# Tuning an antibody against RepB, substitution by substitution

The target is a putative initiator RepB protein from Neisseriaceae, or possibly one domain of it: MEIEKRFTVYEIEQVAQLSSGYAMRLYEFFMQYFDKQTGKGWLEVSLVDLRFRFGLLPNEYARIGNFKTRVIDYSINEINKKTDLTATYEQRKNGRVITGFRFEFTRKQQQ

The starting binder is an antibody Fv with heavy and light variable domains: VH: QVQLVQSGAEVKKPGASVKVSCKASGYTFTSSTMNWMRQAPGQGLEWMGWIILRYGITKYADKFQGRVTFTLDTSISTAYMELSRLRSDDTAVYYCARAKSLFDYFDYWGQGTLVTVSS VL: DVVMTQSPLSLPVTLGQPASISCRSSQSSHGIPVSNDLHWYLQKPGQSPQLLIYKVSNRASGVPDRFSGSGSGTDFTLKISRVEAEDVGVYYCMQSLIAPFTFGQGTKLEIK

The predicted pose of the binder on its target:
């Protein structure tokens, strides 16, 4: 099964809770950089690469505000609500132009 | 030669339950998801949910949550859909369909199972 | 839920003529287009649905090249360059990006 090449058994249980294919792809992306020892991870990615990894055509969500709201924020909310992770992000800029994002994510277990 | 063969037509009374089977052949059963759809007479298609066959992990459309249960028996490569507390508007043809992954298209469909709910 | 709206719902076509079917995804309060997760199925009379086009423009195995799919975001089109008698049936679009997966209402293609 293609999903077993992308996720461990535990991770499959998490992504099966998601209602969005974008959220599933973002979770997969996070887990590639997740440090099991610390229960934390981070990922810095260019806007171009992130859009490519979501499978977006150049004209889809071309306005950065729509991309952030309708793809990133929606996916982060799904992950935070339905999986074992809590994630946030910060924007990266070159001058006044947004060029990428830094995501930080941690496992929810606190005790 | 992927094939999905479903159980035969059923006639039920309101309040009863029905269990439809979907037997897979021609591929590794646990390498896929099984999705369930229904089609009321003269109507369009409605997705009911999925089951991840290797792990038995299910997702149900909200409309069916609490009335539908997906199960499987890997030893005979068979998935099951059980719908309880049947109503006349549950009269439909029920389909199983295979997908290779989550959030994916359905490449093979069963032949359908007519379930008639009549008083 | 994402609503898939097909147009037309009834499509009478003369043999050998082209046909075109539109599918649009309505943006909910969340506003997520279906992008590449748009697929087409054909249900011939008395049969179960069969995959016709997947991920907007890819023909399933055995599907003739007179069928083509296009579109992006919220607007998608299925075209048949020359309709043949075997093309009769109901065509459905489906989105697989947001659960629950949803189908269009169907377009019944008939030979007039």
């Amino acid at each position: 099964m293609e999903i077993e090449k992308r996720f461990t058994v535990y991770e499959i249980e998490q992504v099966a809770q998601l209602s969005s294919g974008y959220a599933m792809r973002l979770y997969e992306f996070f887990m590639q950089y997740f440090d099991k020892q610390t229960g934390k991870g981070w990922l810095e990615v260019s806007l171009v690469d992130l859009r490519f990894r979501f499978g977006l055509l150049p004209n889809e969500y071309a306005r950065i505000g729509n991309f952030k709201t309708r793809v990133i924020d929606y996916s982060i909310n799904e992950i935070n609500k339905k999986t074992d992770l809590t994630a946030t992000y910060e924007q990266r800029k070159n001058g006044r132009v947004i060029t990428g994002f830094r995501f930080e994510f941690t496992r929810k277990q606190q005790q | 030669q992927v094939q999905l063969v479903q159980s035969g037509a059923e006639v039920k009374k309101p309040g009863a339950s029905v269990k439809v089977s979907c037997k897979a052949s021609g591929y590794t059963f646990t390498s896929s998801t099984m999705n369930w759809m229904r089609q009321a007479p003269g109507q369009g298609l409605e997705w009911m949910g999925w089951i991840i066959l290797r792990y038995g992990i299910t997702k149900y459309a909200d409309k069916f949550q609490g009335r539908v249960t997906f199960t499987l028996d890997t030893s005979i490569s068979t998935a099951y859909m059980e719908l309880s507390r049947l109503r006349s508007d549950d009269t439909a043809v029920y389909y199983c369909a295979r997908a290779k992954s989550l959030f994916d298209y359905f490449d093979y469909w069963g032949q359908g199972t007519l379930v008639t709910v009549s008083s | 839920d994402v609503v898939m709206t097909q147009s037309p719902l009834s499509l009478p076509v003369t043999l050998g003529q082209p046909a075109s079917i539109s599918c649009r995804s309505s943006q909910s309060s969340h506003g997520i287009p279906v992008s590449n997760d748009l697929h087409w199925y054909l249900q011939k009379p008395g049969q179960s649905p069969q995959l016709l086009i997947y991920k907007v423009s890819n023909r399933a195995s055995g599907v003739p090249d007179r069928f083509s799919g296009s579109g992006s975001g919220t607007d998608f089109t299925l075209k048949i360059s020359r309709v043949e008698a075997e093309d009769v049936g109901v065509y459905y679009c489906m989105q697989s990006l947001i659960a629950p997966f949803t189908f269009g209402q169907g377009t019944k293609l008939e030979i007039k």

Heavy-chain residues carry the prefix H:, light-chain residues carry L:, and target residues have no prefix. Numbering runs sequentially along each chain and follows no antibody scheme. Every structure and outcome here is computed rather than measured.

The site is largely helical. At the start, the heavy chain covers the target's N-terminal region, including Ile3, Glu4, Val9 and Ile12. CDR-H3 and CDR-L3 meet around Ser19, Ser20 and Gly21, while CDR-L1 reaches Glu60 and a group of aromatic residues, Tyr22, Tyr61 and Tyr74. Each new design is built on the best design so far and compared with it.

## 1. L:Leu97Phe

True or false: L:Leu97Phe changes binding very little compared with the starting design? False; predicted binding deteriorates sharply.

L:Leu97, in CDR-L3, rests against Gly21 and Tyr22 and shares a backbone hydrogen bond with Gly21. With phenylalanine, the antibody has no reliable placement on the target. Glycine allows a very close approach, so a rigid ring may be too bulky to fit while the backbones stay paired. The leucine stays.

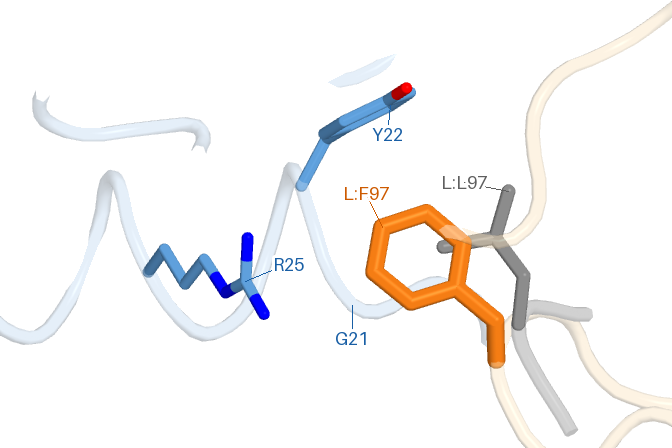
L:Leu97Phe beside Gly21, Tyr22 and Arg25, with the old side chain in gray, the new one in orange and target residues in blue. Here and below, any dashes link polar atoms that lie close in one sampled model; the discussion ignores those that don't recur across predictions.

## 2. H:Lys100Asn + L:Ser35Asp

What does H:Lys100Asn + L:Ser35Asp do to affinity? It greatly reduces predicted affinity.

H:Lys100, in CDR-H3, only grazes Met1 and Glu2, whereas L:Ser35, in CDR-L1, hydrogen bonds to Tyr22 and Glu60. The new complex is too uncertain to inspect. Aspartate could be repelled by Glu60, and losing lysine removes a positive charge near Glu2, but the two effects cannot be separated. Neither substitution is kept.

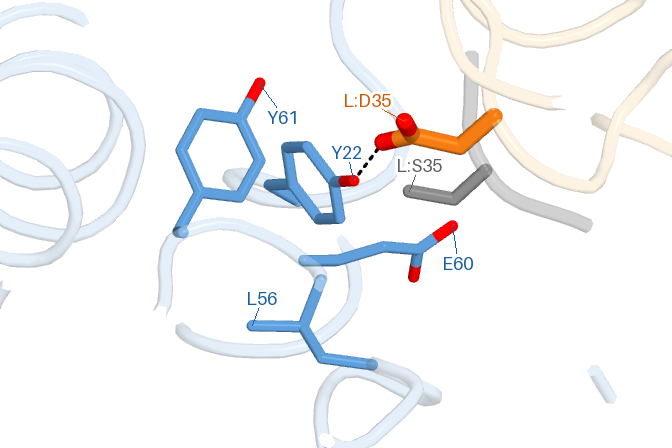
L:Ser35Asp with target residues Tyr22, Leu56, Glu60 and Tyr61.

## 3. L:Gln27Glu

Does L:Gln27Glu raise binding? It doesn't; predicted binding is flat.

Neither glutamine nor glutamate makes lasting contact from this CDR-L1 position, so the added charge probably has little to act on. A backbone hydrogen bond appears elsewhere, between H:Ser31 and Met1, without evident benefit. The starting design remains the best so far.

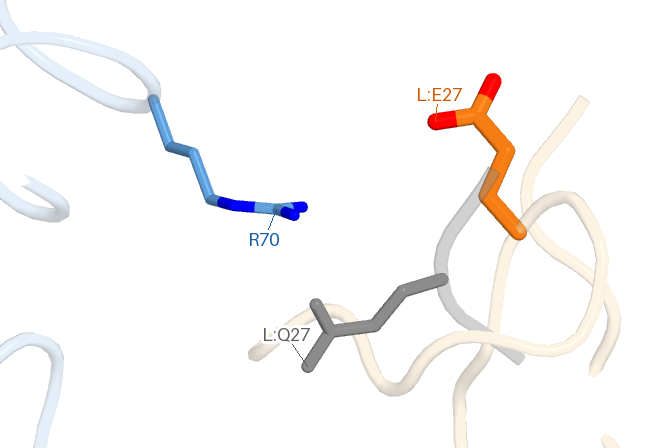
L:Gln27Glu shown with the target's Arg70.

## 4. H:Leu102Trp + L:Ser35His

Is the effect of H:Leu102Trp + L:Ser35His on affinity positive, negative or null? Strongly negative, according to the prediction.

H:Leu102, in CDR-H3, nestles against hydrophobic Ile3 and Met24, and L:Ser35 bonds to Tyr22 and Glu60. Both are replaced by larger rings, and no convincing bound arrangement emerges. Crowding is a reasonable guess, though it could arise at either position or both. The pair is dropped.

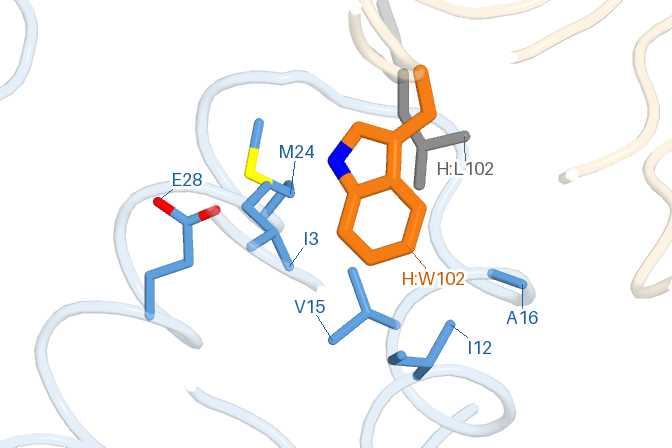
H:Leu102Trp among target residues Ile3, Ile12, Val15, Ala16 and Met24.

## 5. L:Gly31Ile

Is L:Gly31Ile worth synthesizing if the goal is tighter binding? Probably not; modelled binding looks unchanged.

The backbone of L:Gly31, in CDR-L1, hydrogen bonds to Tyr61. Isoleucine loses that bond and merely brushes Arg70. This suggests that the bond is dispensable and that the new side chain finds little surface to bury. The glycine is retained.

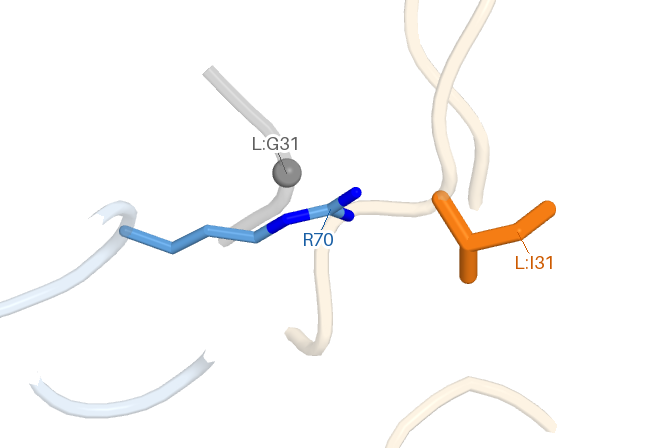
L:Gly31Ile near the target's Arg70, with the old binder laid onto the new pose.

## 6. L:Ile32Val

How does L:Ile32Val compare with the best design so far? It matches it closely in predicted affinity.

L:Ile32, in CDR-L1, lies against the rings of Tyr22 and Tyr74. Valine, one carbon smaller, gives up those contacts and only skims Tyr61. The contacts do not explain why this costs so little. With no gain, the substitution is left behind.

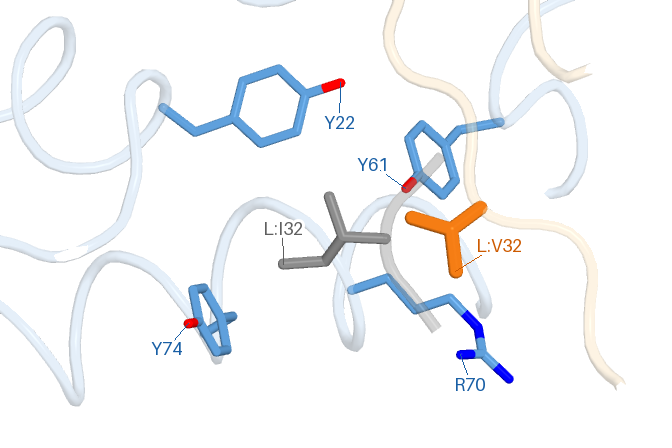
L:Ile32Val with target residues Tyr22, Tyr61, Arg70 and Tyr74.

## 7. H:Ile52Leu + L:Leu97Phe

True or false: H:Ile52Leu + L:Leu97Phe makes little difference to binding? False; binding is predicted to be far weaker.

H:Ile52, in CDR-H2, makes only glancing contact with Ile12 and Ala16, while L:Leu97 sits on Gly21 and Tyr22. The altered antibody cannot be placed with confidence. L:Leu97Phe does the same alone, so it is enough to account for the result, and H:Ile52Leu offers no rescue. Both are discarded.

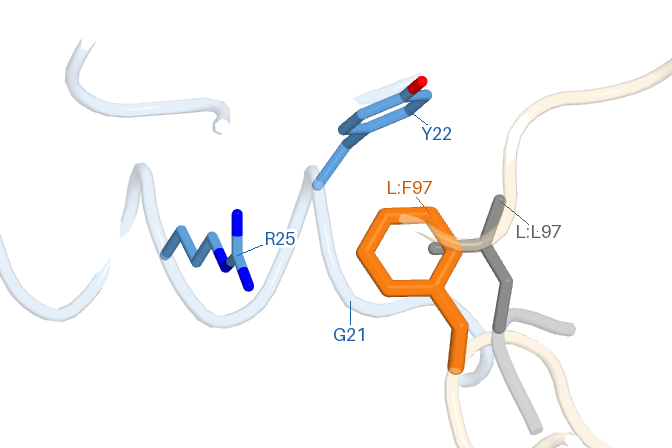
L:Leu97Phe with target residues Gly21, Tyr22 and Arg25.

## 8. H:Thr33Val + L:Pro33Phe

What happens to affinity with H:Thr33Val + L:Pro33Phe? Predicted affinity rises.

L:Pro33, in CDR-L1, leans on Tyr61. Phenylalanine contacts both Glu60 and Tyr61, and its backbone hydrogen bonds to Tyr22 and Tyr61. Replacing proline frees a backbone NH and relaxes the loop's geometry, which may help it settle among the tyrosines.

In CDR-H1, neither H:Thr33 nor its valine replacement touches the target consistently. The contacts point toward the light-chain change, but neither substitution is tested alone. Both carry forward in the new best design so far.

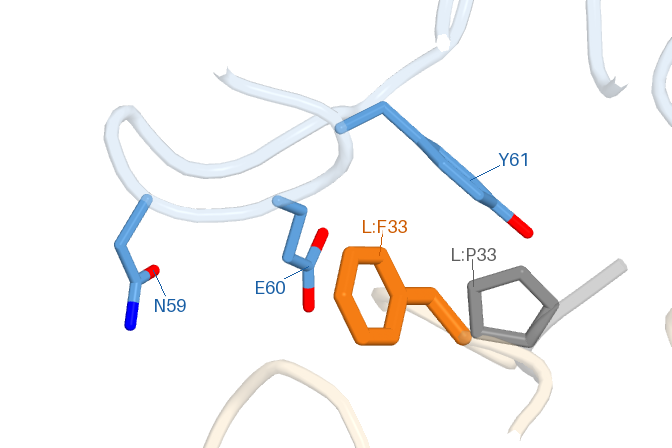
L:Pro33Phe beside target residues Asn59, Glu60 and Tyr61.

## 9. H:Lys100Tyr

Does H:Lys100Tyr strengthen binding? It doesn't; it lowers predicted binding.

H:Lys100 now lightly touches Glu2 and Ile3. Tyrosine lies against Met1 and Glu2 and hydrogen bonds to Glu2, while H:Tyr55 gains contact with Glu4. These additions do not explain the decline. Perhaps lysine's positive charge suits the acidic N-terminal segment better than a neutral ring does. The lysine stays.

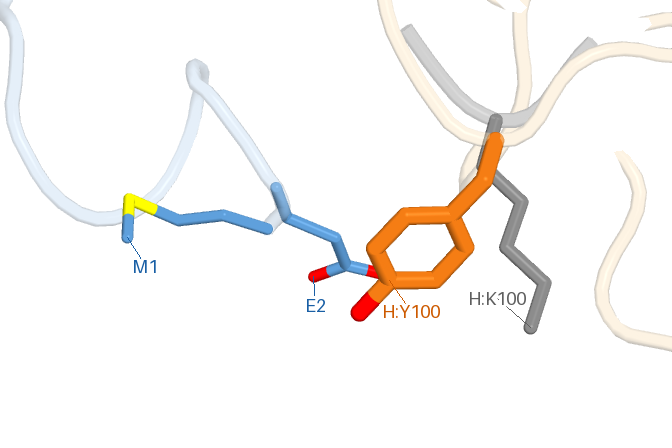
H:Lys100Tyr next to the target's Met1 and Glu2.

## 10. H:Tyr55Thr

Is the effect of H:Tyr55Thr positive, negative or null? Positive, for computed affinity.

H:Tyr55, in CDR-H2, covers Val9 and Ile12, while the smaller threonine reaches only Ile12. The gains come nearby: H:Ser31 meets Glu2, H:Val33 meets Ile3, and H:Ile52 settles onto Ile12. Removing the bulky ring plausibly lets CDR-H1 and CDR-H2 sit closer to the target. This becomes the best design so far.

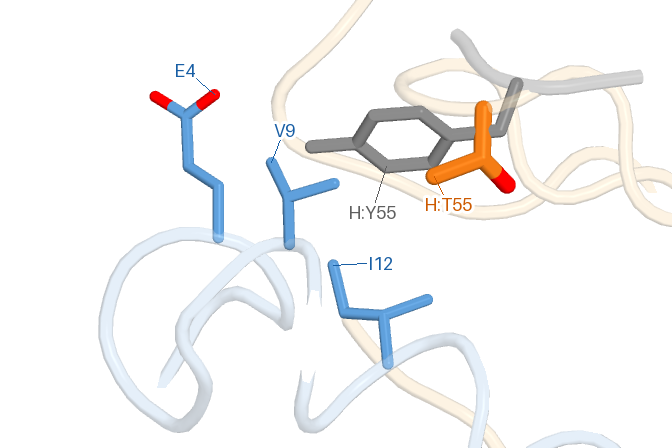
H:Tyr55Thr with target residues Glu4, Val9 and Ile12.

## 11. H:Ile52Met

Would H:Ile52Met be worth making for tighter binding? No, it is expected to bind worse.

Methionine keeps isoleucine's contact with Ile12 and extends to Glu4. Around it, H:Trp50 gains Ala16, H:Ile57 gains Ile12, and H:Arg54 hydrogen bonds to the backbone of Phe7. In exchange, H:Ser31 loses its packing against Glu2, H:Val33 against Ile3, and H:Arg54 against Val9. The longer, more flexible side chain seems to shift the heavy chain into a less favorable fit, and isoleucine is retained.

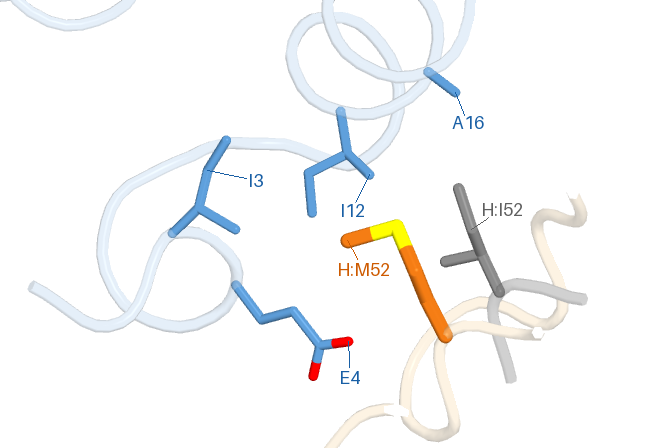
H:Ile52Met among target residues Ile3, Glu4, Ile12 and Ala16.

## 12. L:Ala99Leu

How does L:Ala99Leu measure up to the best design so far? It outperforms it in predicted affinity.

At this stage L:Ala99, in CDR-L3, holds Ser19 only through a hydrogen bond between backbones. Leucine preserves the bond and adds packing against Ser19, possibly shielding it from water. Elsewhere, the backbone bond from L:Phe33 to Tyr22, which comes and goes between designs, returns. H:Ile57 loses contact with Ala16, as does L:Ile32 with Arg70. The leucine carries forward.

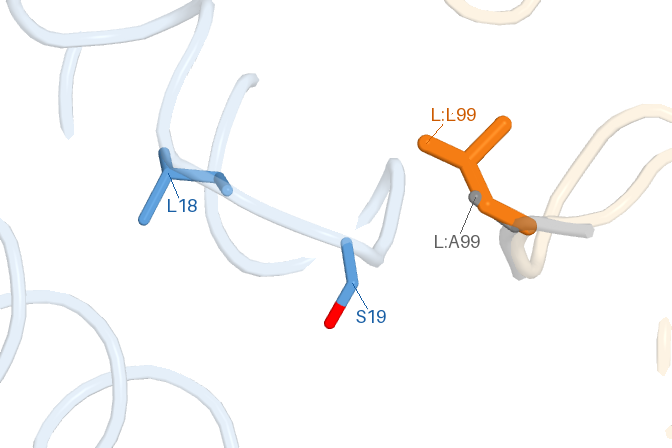
L:Ala99Leu beside the target's Leu18 and Ser19.

## 13. H:Leu53Pro + L:Ser35Gly

True or false: H:Leu53Pro + L:Ser35Gly changes binding very little? True, as modelled.

Neither H:Leu53 nor the proline replacing it in CDR-H2 steadily engages the target. Glycine gives up the hydrogen bonds from L:Ser35 to Tyr22 and Glu60, keeping only a faint touch on Glu60, and L:Phe33 loses its bond to Tyr22. Meanwhile, H:Ser31 pairs its backbone with that of Glu4, and framework residue L:Ser72 meets Glu60.

The serine's bonds therefore look replaceable, although the proline could be masking a cost. Neither substitution is adopted.

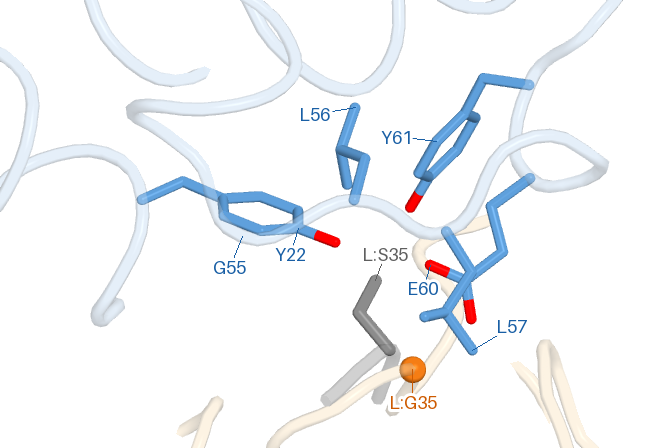
L:Ser35Gly with target residues Tyr22, Gly55, Leu56, Leu57, Glu60 and Tyr61.

## 14. H:Thr30Ile

What does H:Thr30Ile do to affinity? It leaves predicted affinity about where it is.

H:Thr30, in CDR-H1, just reaches Glu4, and isoleucine finds no stable partner. Neighboring H:Ser31 loses its packing against Glu2 at no clear cost. The position appears too peripheral to reward a hydrophobic side chain, and threonine stays.

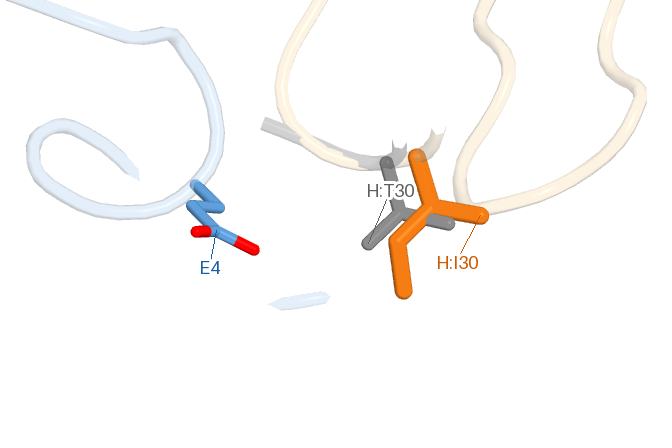
H:Thr30Ile shown with the target's Glu4.

## 15. L:Ser35Val

Does L:Ser35Val improve binding? It doesn't; computed binding weakens.

Valine trades serine's hydrogen bonds to Tyr22 and Glu60 for packing against Leu56 and Glu60. L:Phe33 also loses contact with Glu60, and L:Ser72 with Leu57. Since the glycine design tolerates losing the same bonds, the likelier problem is a branched, nonpolar group wedged into a tight polar spot. The serine is kept.

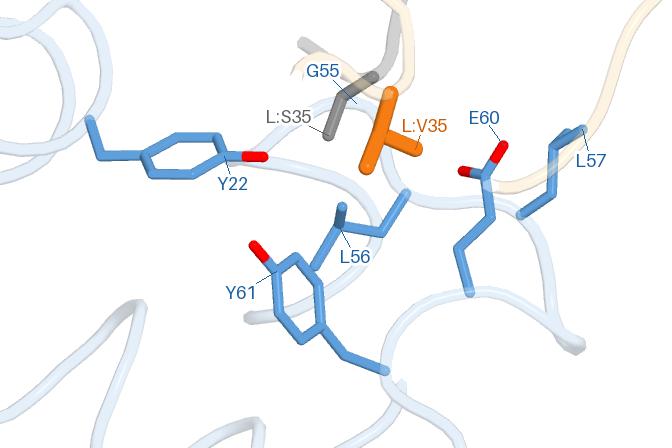
L:Ser35Val among target residues Tyr22, Leu56, Leu57, Glu60 and Tyr61.

## 16. H:Ser31Arg

Is the effect of H:Ser31Arg on affinity positive, negative or null? The predicted effect is negative.

H:Ser31, in CDR-H1, fits against Glu2 and Glu4, hydrogen bonds to Glu2, and uses its backbone to bond with Ile3 and Glu4. Arginine keeps the packing and forms a salt bridge with Glu4, but those hydrogen bonds disappear. A charge pair on a long, flexible side chain apparently cannot replace the close fit of serine. The substitution is not kept.

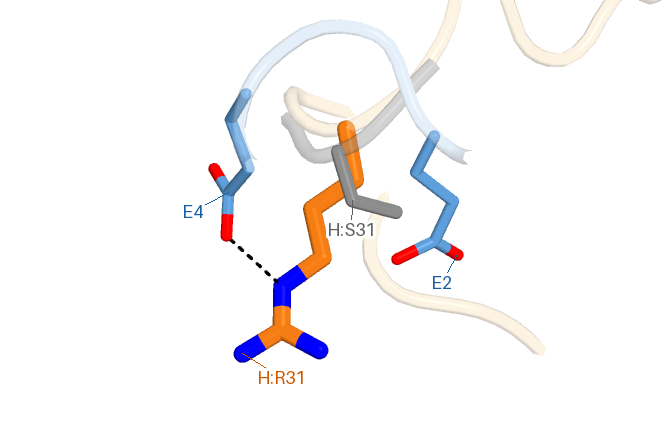
H:Ser31Arg beside the target's Glu2 and Glu4.

## The resulting antibody

The best design overall is design 12, which carries H:Thr33Val + H:Tyr55Thr + L:Pro33Phe + L:Ala99Leu. It is predicted to bind far better than the starting antibody, and its interface is modelled with confidence.

Its sequence is: VH: QVQLVQSGAEVKKPGASVKVSCKASGYTFTSSVMNWMRQAPGQGLEWMGWIILRTGITKYADKFQGRVTFTLDTSISTAYMELSRLRSDDTAVYYCARAKSLFDYFDYWGQGTLVTVSS VL: DVVMTQSPLSLPVTLGQPASISCRSSQSSHGIFVSNDLHWYLQKPGQSPQLLIYKVSNRASGVPDRFSGSGSGTDFTLKISRVEAEDVGVYYCMQSLILPFTFGQGTKLEIK

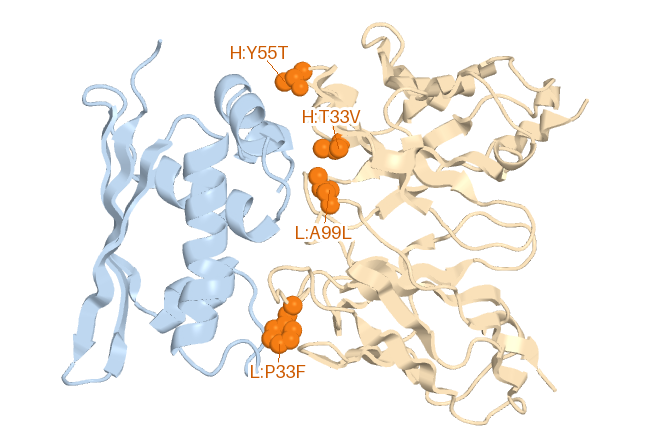
The whole final complex, with the target in pale blue, the binder in pale orange and side chains that differ from the start as orange spheres.

## What this target wants from a binder

Along the acidic N-terminal segment, the predictions favor close backbone contact. Small, polar H:Ser31 and positively charged H:Lys100 both pair with the backbone of Ile3. The adjoining hydrophobic surface of Ile3, Ile12, Val15 and Met24 is covered by aliphatic H:Val33, H:Ile52 and H:Leu102, and compact H:Thr55 does better than tyrosine beside it.

Around Ser19 to Tyr22, they favor L:Leu97 and L:Leu99, each combining a backbone hydrogen bond with packing, while H:Phe103 lies alongside. Near Glu60 and Tyr61, they favor aromatic L:Phe33, tested only together with H:Val33, and a residue as small as L:Ser35.

The clearest thing to avoid is phenylalanine in place of L:Leu97. Every design that enlarges L:Ser35 also has weaker predicted binding, though only valine is tested alone, and H:Leu102Trp is suspect but never isolated. Substitutions at the fringe, at L:Gln27 or H:Thr30, achieve little. H:Lys100Tyr, H:Ile52Met and H:Ser31Arg each add an attractive interaction yet lower predicted affinity, so the predictions favor side chains that preserve the fit and chemistry of the surrounding loop.